# A Nanobody on a Nucleotidyltransferase Domain: Reading the Interface One Substitution at a Time

The target is a nucleotidyltransferase domain protein from Carboxydothermus; enzymes of this family transfer nucleotide groups onto other molecules.

Target sequence: MVPYSEKDIIEQREWLKKRQKRQEEEQKILREEALSKAQEIAEFIREKYGVKDVYLFGSLADENAFFTPISDIDIFIAGKIEGSFFKLVAECVDLAVPFQVHIVLEEDAPASLVEKVYREGKKL

The binder is a nanobody, a single antibody domain that makes contact mostly through three loops, CDR1 to CDR3.

Starting binder sequence: EVQLVESGGGLVQPGGSLRLSCAASGFTSGIYWVAWFRQAPGKEREGVSGIDLSGGSTYYADSVKGRFTISSDNAKNTVYLQMNSLRPEDTAVYYCARYRVEINGGSVRVLKSYWGKGTLVTVSS

Modelled complex:
Amino acid sequence: MVPYSEKDIIEQREWLKKRQKRQEEEQKILREEALSKAQEIAEFIREKYGVKDVYLFGSLADENAFFTPISDIDIFIAGKIEGSFFKLVAECVDLAVPFQVHIVLEEDAPASLVEKVYREGKKL
Amino acid sequence: EVQLVESGGGLVQPGGSLRLSCAASGFTSGIYWVAWFRQAPGKEREGVSGIDLSGGSTYYADSVKGRFTISSDNAKNTVYLQMNSLRPEDTAVYYCARYRVEINGGSVRVLKSYWGKGTLVTVSS
């Protein structure tokens, strides 16, 4: 077994730097796409269901969190909606493709989750 | 192999009736919601009706309330849409969608969605 040469070490370091930069750019693009979908969903909910405020929470709301292809778009709906929550969720799934969705309605949500969203969430 | 197959579409006169079926196979255990959507040519897809297979809760779009009835036969893994008093504006391709969900209080996470290929309904004299 021949040990690594100085040239081999330098090449490995540069390869790792390039891979890291590609991964960061790919994650940024994915996050931007998911944020665009989240904004569309919020606008839809406000218009069709009589809601004033919709919040983003979870990894997409945290600039320092990883956002991966299997991450949810986490949506919190403040107050009450006009109409069926079931229908709202089904329509949001359609809008969110290819991302998964997690929908929380304030009036039925656990108090600890409601508090966390108002503390850490981003209004859309 | 997971499959959703819609059937029961066809040509019918205004005021007539049709019953659509959405047969499911290959699905694992879990909590599932089923919804019917429709899409007319040149229009956006819209929700028509849905059913929670575990709890039996249903919803209807305002445009179909009183005319359409959604139901399920869990032994056959089939959901039905009974469409009565059909109007020309009901003409569309009807799609069945099935959602695997996790529910915790007011929190719903949709884990997976599945779509059928659609069945055509034409309401014309």

Every structure and every binding outcome discussed here is computed; nothing has been measured at the bench. Numbering runs sequentially along each chain, so it won't match standard antibody schemes.

The site has three parts. One is a greasy helical surface on the target, with Phe85, Phe86, Val89, Ala90 and Val93. Beside it lies a strand, Val101 to Leu105, whose backbone pairs with the binder's CDR3. Around these sit charged target residues, notably Asp72 and Asp94. In the starting model, binder Trp33, Asp52 and Tyr59 cover Phe86, Val108 and Val110 sit in greasy contacts, and Arg45 and Arg109 form salt bridges with Asp94 and Asp72.

Each candidate changes the incumbent, the best design so far. The starting design is the first incumbent.

## 1. Gly50→Glu

Gly50 is in the binder's CDR2. With no side chain to offer, it makes only marginal contact with target Phe86. The substitution introduces a long, negatively charged side chain.

This candidate is predicted to be severely harmful, and the incumbent stays. The model no longer settles on a reliable placement, so there are no new contacts to read. A likely reason is that a charge suits the greasy neighborhood of Phe86 poorly.

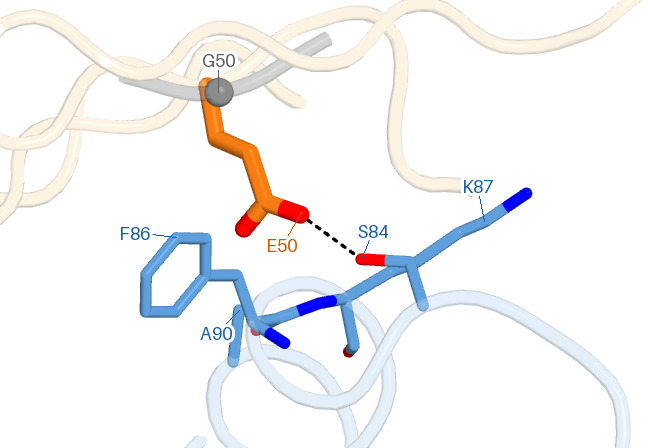
Close-up of Gly50→Glu, with the old residue in gray, the new side chain in orange and target residues Ser84, Phe86, Lys87 and Ala90 in blue. The close-ups each come from a single predicted structure, whose polar contacts are dashed; the text counts only contacts that most of the models share.

## 2. Arg109→Gly

Arg109, in CDR3, lies against target Asp72 and His102. It forms a salt bridge with Asp72 and a hydrogen bond to His102. Glycine removes the whole side chain.

By the model, this candidate is much less likely to bind, and it is set aside. No trustworthy pose comes back. Presumably the loss of the positive charge facing Asp72 matters, since glycine can replace neither the salt bridge nor the side chain's bulk.

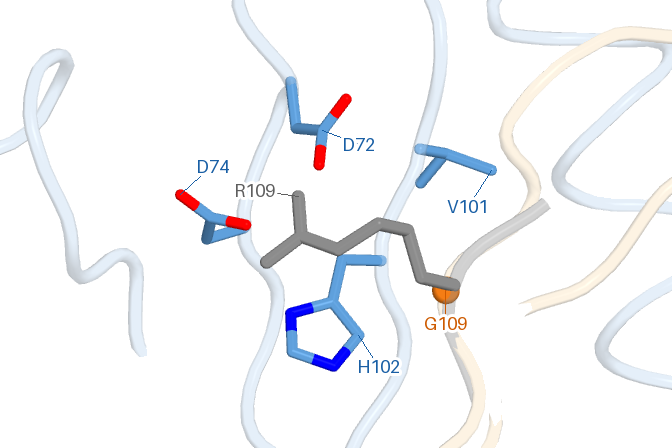
Arg109→Gly in close-up, with target residues Asp72, Asp74, Val101 and His102.

## 3. Tyr59→Trp

Tyr59, in CDR2, rests on target Phe86 and Lys87. The substitution exchanges one aromatic side chain for a larger one.

The result is a better predicted binder, and it becomes the incumbent. Trp59 keeps both contacts and adds target Ser84, while binder Asp52 loses its contact with Phe86. The larger aromatic surface probably covers this patch more fully, which would outweigh that loss.

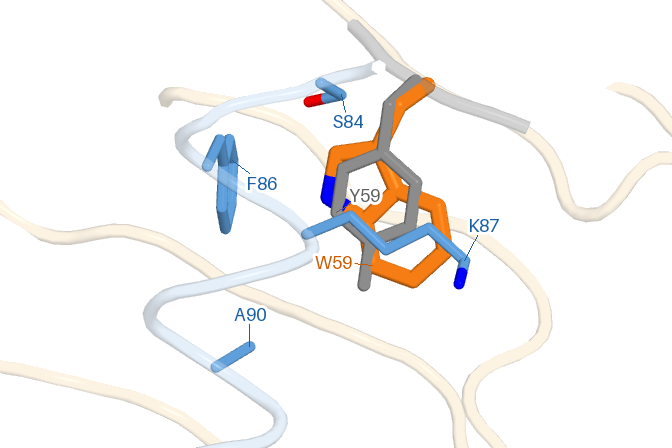
Close-up of Tyr59→Trp beside target residues Ser84, Phe86, Lys87 and Ala90.

## 4. Val108→Leu

Val108 is in CDR3. Its side chain touches target Phe85 and Val89, and its backbone pairs with that of target Ile103. Leucine is also greasy, only slightly larger.

This candidate is predicted to bind far more weakly, so the incumbent holds. Leu108 keeps Val89 and the backbone pairing but loses Phe85. Nearby, Ser107 gains contact with target His102, while Gly106 loses its backbone bond with Leu105 and Leu111 loses its backbone bond to Gln100. The extra size may be disturbing how CDR3 lies along the strand.

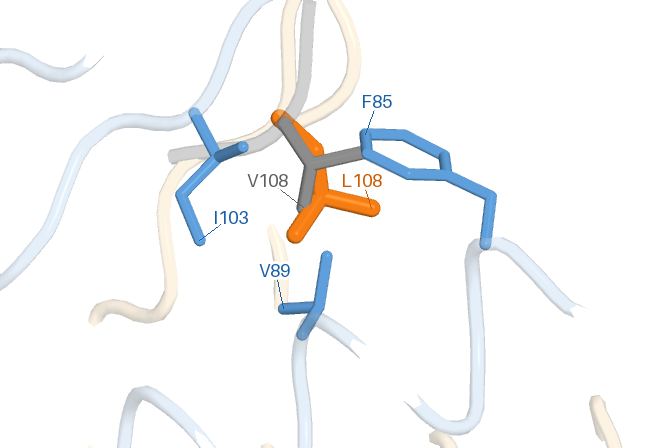
Val108→Leu in close-up, shown with target residues Phe85, Val89 and Ile103.

## 5. Val108→Ser

The same position again: Val108 still touches target Phe85 and Val89 and pairs with Ile103 through its backbone. This time the new side chain is small and polar.

The model expects a large drop in binding, and the substitution is not carried forward. The binder has no dependable position on the target. Serine offers little greasy surface to Phe85 and Val89, a plausible cause of the loss.

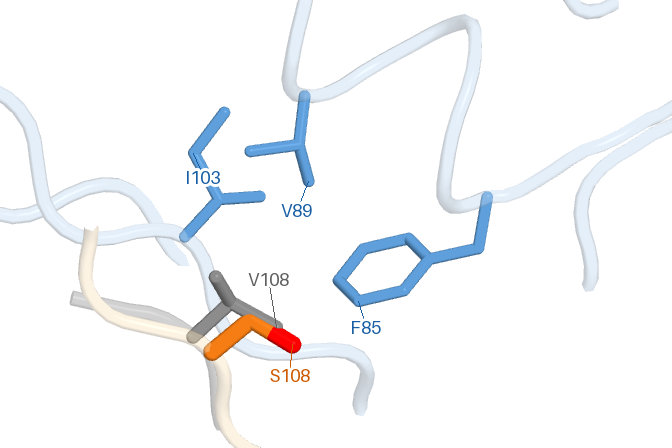
Close-up of Val108→Ser, with target residues Phe85, Val89 and Ile103 drawn.

## 6. Trp59→Thr

Trp59, now part of the incumbent, covers target Ser84, Phe86 and Lys87. Threonine is much smaller and has no aromatic ring.

This candidate is a far poorer predicted binder, and Trp59 stays. Again the modelled complex is too uncertain to interpret. Losing the broad aromatic surface over Phe86 is the likeliest explanation.

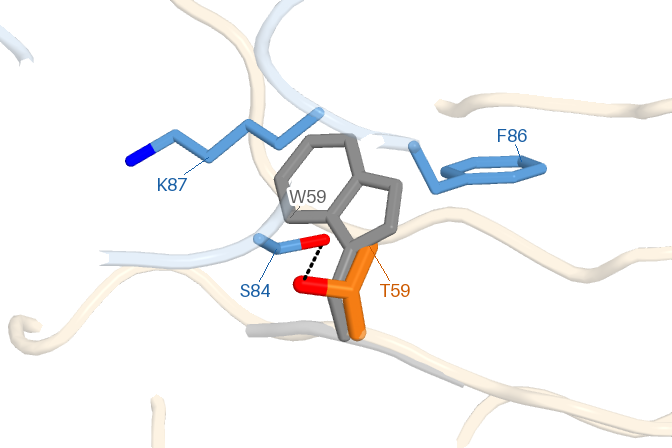
Trp59→Thr in close-up, next to target residues Ser84, Phe86 and Lys87.

## 7. Ser113→Leu

Ser113 lies late in CDR3, with only slight contact with target Val93. Leucine brings a larger, greasy side chain to a greasy neighbor.

Even so, the substitution is predicted to be harmful, and the incumbent remains. Leu113 does make fuller contact with Val93. The contacts therefore don't explain the result, a reminder that an added contact need not improve predicted binding.

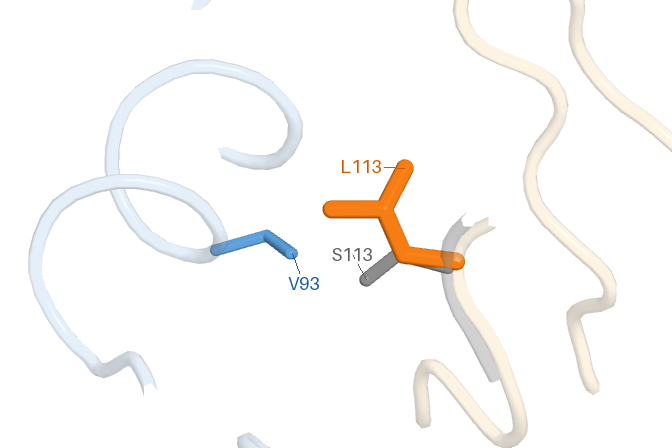
Close-up of Ser113→Leu and target residue Val93.

## 8. Trp33→Leu

Trp33, in CDR1, touches target Phe86 and Val89. Leucine remains greasy but is smaller and not aromatic.

The model finds this candidate more likely to bind, and it becomes the incumbent. Leu33 keeps Phe86 and gives up Val89. Elsewhere, binder Asp52 and Ile103 now reach Phe86, and Phe37 reaches target Asp94. Perhaps the smaller side chain leaves room for its neighbors to share Phe86.

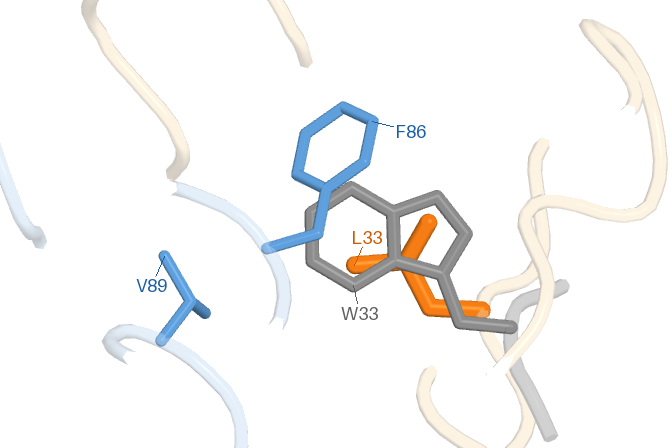
Trp33→Leu in close-up, with target residues Phe86 and Val89.

## 9. Tyr99→Ser

Tyr99, in CDR3, touches target Ala90 and Val93. Serine removes the aromatic ring and leaves a short polar side chain.

This substitution is predicted to be helpful, and it is carried forward. Ser99 itself only grazes Val93. Meanwhile Trp59 gains Ala90 but loses Ser84, Trp115 gains Asp94 and Val97, and Val108 loses Phe86. Removing bulk may let the two tryptophans sit closer to the helix.

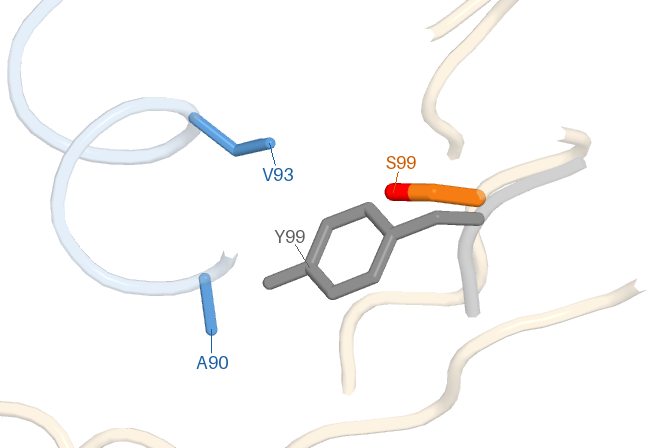
Close-up of Tyr99→Ser, shown against target residues Ala90 and Val93.

## 10. Ile103→Phe

Ile103 of the binder, in CDR3, touches target Phe86. It should not be confused with the target's own Ile103. Phenylalanine is larger and aromatic.

The candidate is a poorer predicted binder, so the incumbent stands. Phe103 still meets Phe86, but Leu33 loses that contact and Gly106 loses its backbone bond with target Asp108. Ser107 gains target Val104. The larger ring is possibly crowding Leu33 away from the shared patch.

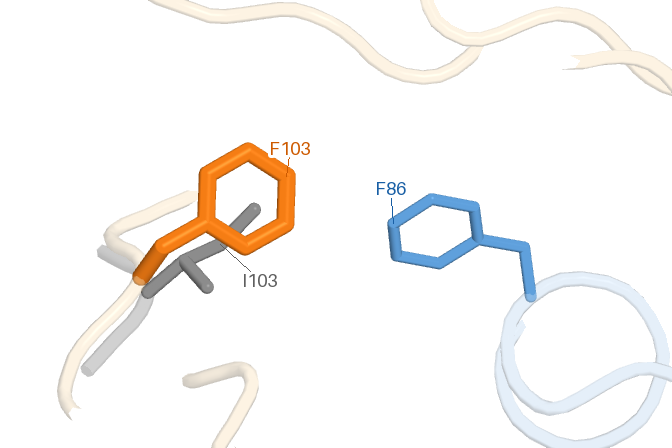
Ile103→Phe in close-up, beside target residue Phe86.

## 11. Lys112→Tyr

Lys112, in CDR3, comes only marginally near target Gln100. The substitution trades a flexible positive charge for an aromatic ring.

Binding is predicted to be much weaker, and the lysine is kept. The model cannot place this variant with confidence. Lys112 has so little contact with the target that the interface offers no clear reason.

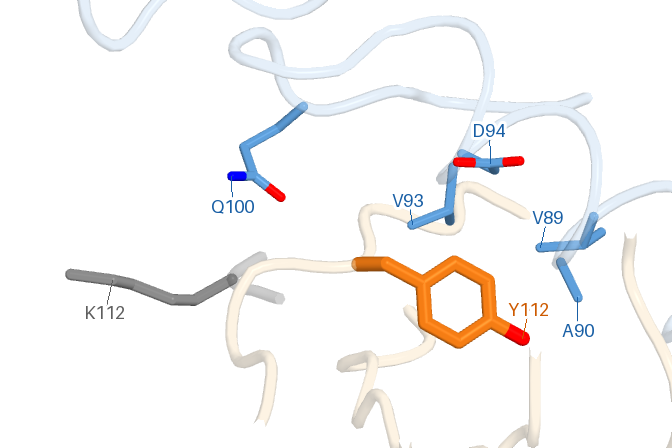
Close-up of Lys112→Tyr, with the variant laid onto the earlier design's pose near target residues Val89, Ala90, Val93, Asp94 and Gln100.

## 12. Trp59→Glu

In the current incumbent, Trp59 covers target Phe86, Lys87 and Ala90. Glutamate replaces its ring with a negative charge.

This candidate is predicted to be badly harmful and is dropped. No firm binding pose emerges. The nearby Lys87 might seem to invite a negative charge, but that evidently doesn't make up for the lost aromatic surface in the model.

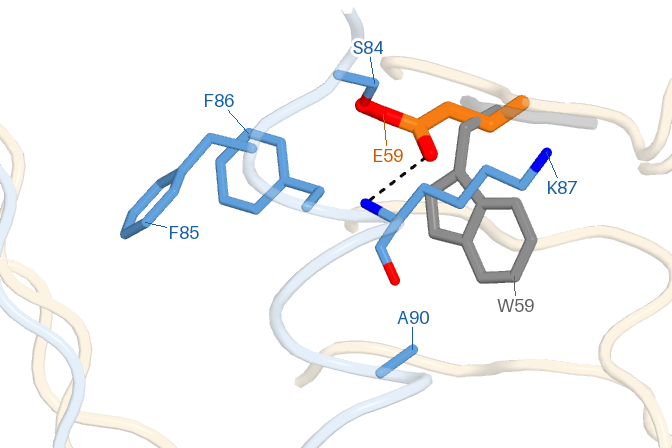
Trp59→Glu in close-up, with target residues Ser84, Phe85, Phe86, Lys87 and Ala90.

## 13. Asp52→Glu

Asp52, in CDR2, touches target Phe86. Glutamate keeps the negative charge and is slightly longer.

The substitution is predicted to be essentially neutral, and the incumbent is retained. Glu52 maintains the Phe86 contact, and binder Ser57 now touches Phe86 too. The close similarity of the two side chains fits the lack of change.

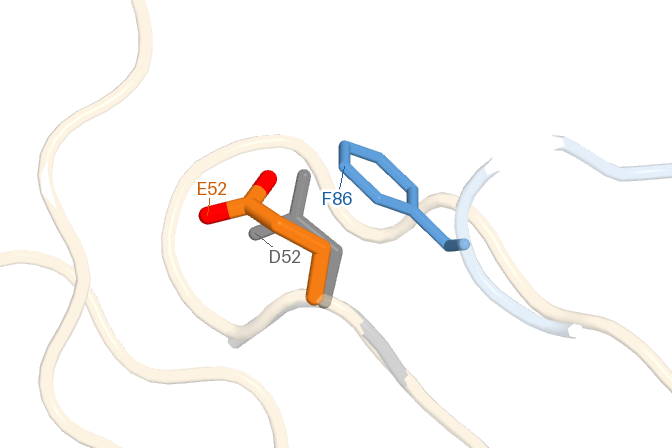
Close-up of Asp52→Glu alongside target residue Phe86.

## 14. Ser99→Leu

Ser99, introduced earlier, only brushes target Val93. Leucine restores greasy bulk without an aromatic ring.

Predicted binding is about the same, so the incumbent keeps its serine. Leu99 makes fuller contact with Val93, and Trp59 regains Ser84, but Trp115 loses Val97. These gains and losses may roughly cancel.

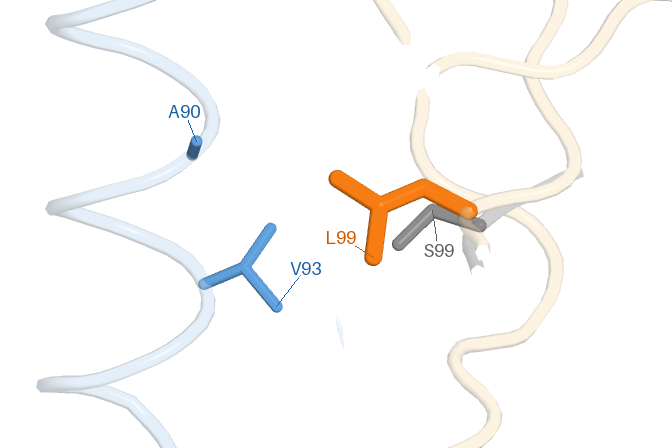
Ser99→Leu in close-up, with target residues Ala90 and Val93.

## 15. Arg109→Phe

Arg109 still forms its salt bridge with target Asp72, along with a hydrogen bond and side-chain contact to His102. Phenylalanine supplies bulk but no charge.

This candidate is predicted to bind more weakly, and Arg109 remains. Phe109 touches both Asp72 and His102, yet the salt bridge and hydrogen bond are gone. Contact alone seems a poor substitute for a positive charge beside Asp72.

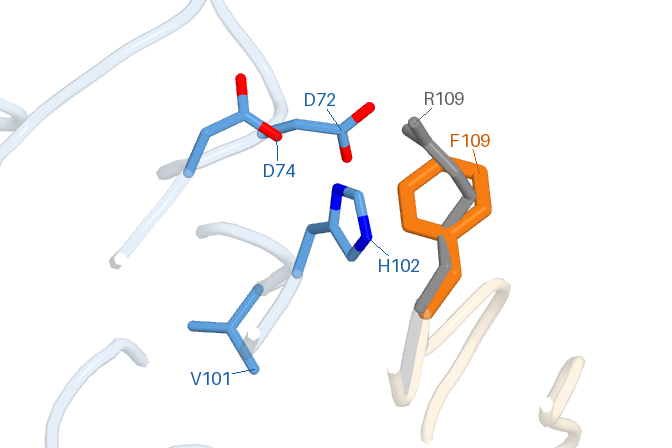
Close-up of Arg109→Phe, with target residues Asp72, Asp74, Val101 and His102.

## The final design

The overall best is the incumbent carrying Tyr59→Trp, Trp33→Leu and Tyr99→Ser. It is predicted to bind much more tightly than the starting design, and its modelled interface is confident.

Final binder sequence: EVQLVESGGGLVQPGGSLRLSCAASGFTSGIYLVAWFRQAPGKEREGVSGIDLSGGSTWYADSVKGRFTISSDNAKNTVYLQMNSLRPEDTAVYYCARSRVEINGGSVRVLKSYWGKGTLVTVSS

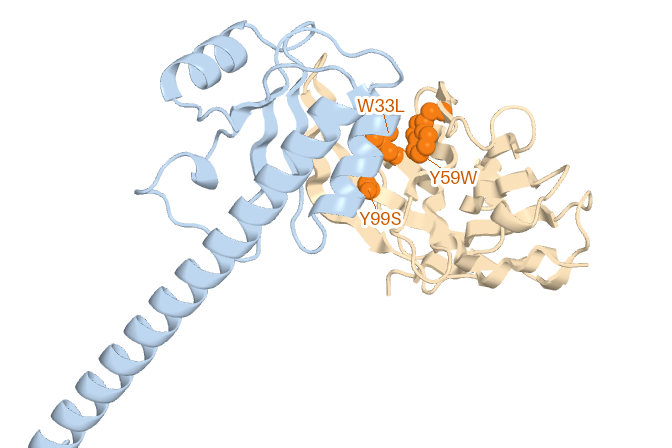
The whole final complex, with the target in pale blue, the binder in pale orange and the side chains that differ from the start as orange spheres.

## What this target wants from a binder

The predictions favor a broad aromatic side chain at binder position 59, over target Phe86 and Lys87. Tryptophan does better than tyrosine, while threonine and glutamate both fail badly.

Around that anchor, moderate size seems to help. Leucine is favored over tryptophan at 33, and isoleucine over phenylalanine at 103. At 99, serine is favored over tyrosine, with leucine about equal to serine, so an aromatic ring looks unnecessary there.

Position 108 favors valine specifically: both the larger leucine and the polar serine are much worse. Position 109 favors arginine, whose charge faces target Asp72; phenylalanine is worse and glycine much worse.

Position 52 tolerates either acidic residue. The predictions advise against glutamate at 50, tyrosine at 112 and leucine at 113, though each rests on a single substitution, and the contacts leave the last two unexplained.

In short, the predictions favor greasy and aromatic cover for the helix, CDR3 pairing with the strand, and a positive charge for Asp72. They caution against charge beside Phe86 and against adding bulk merely to gain a contact.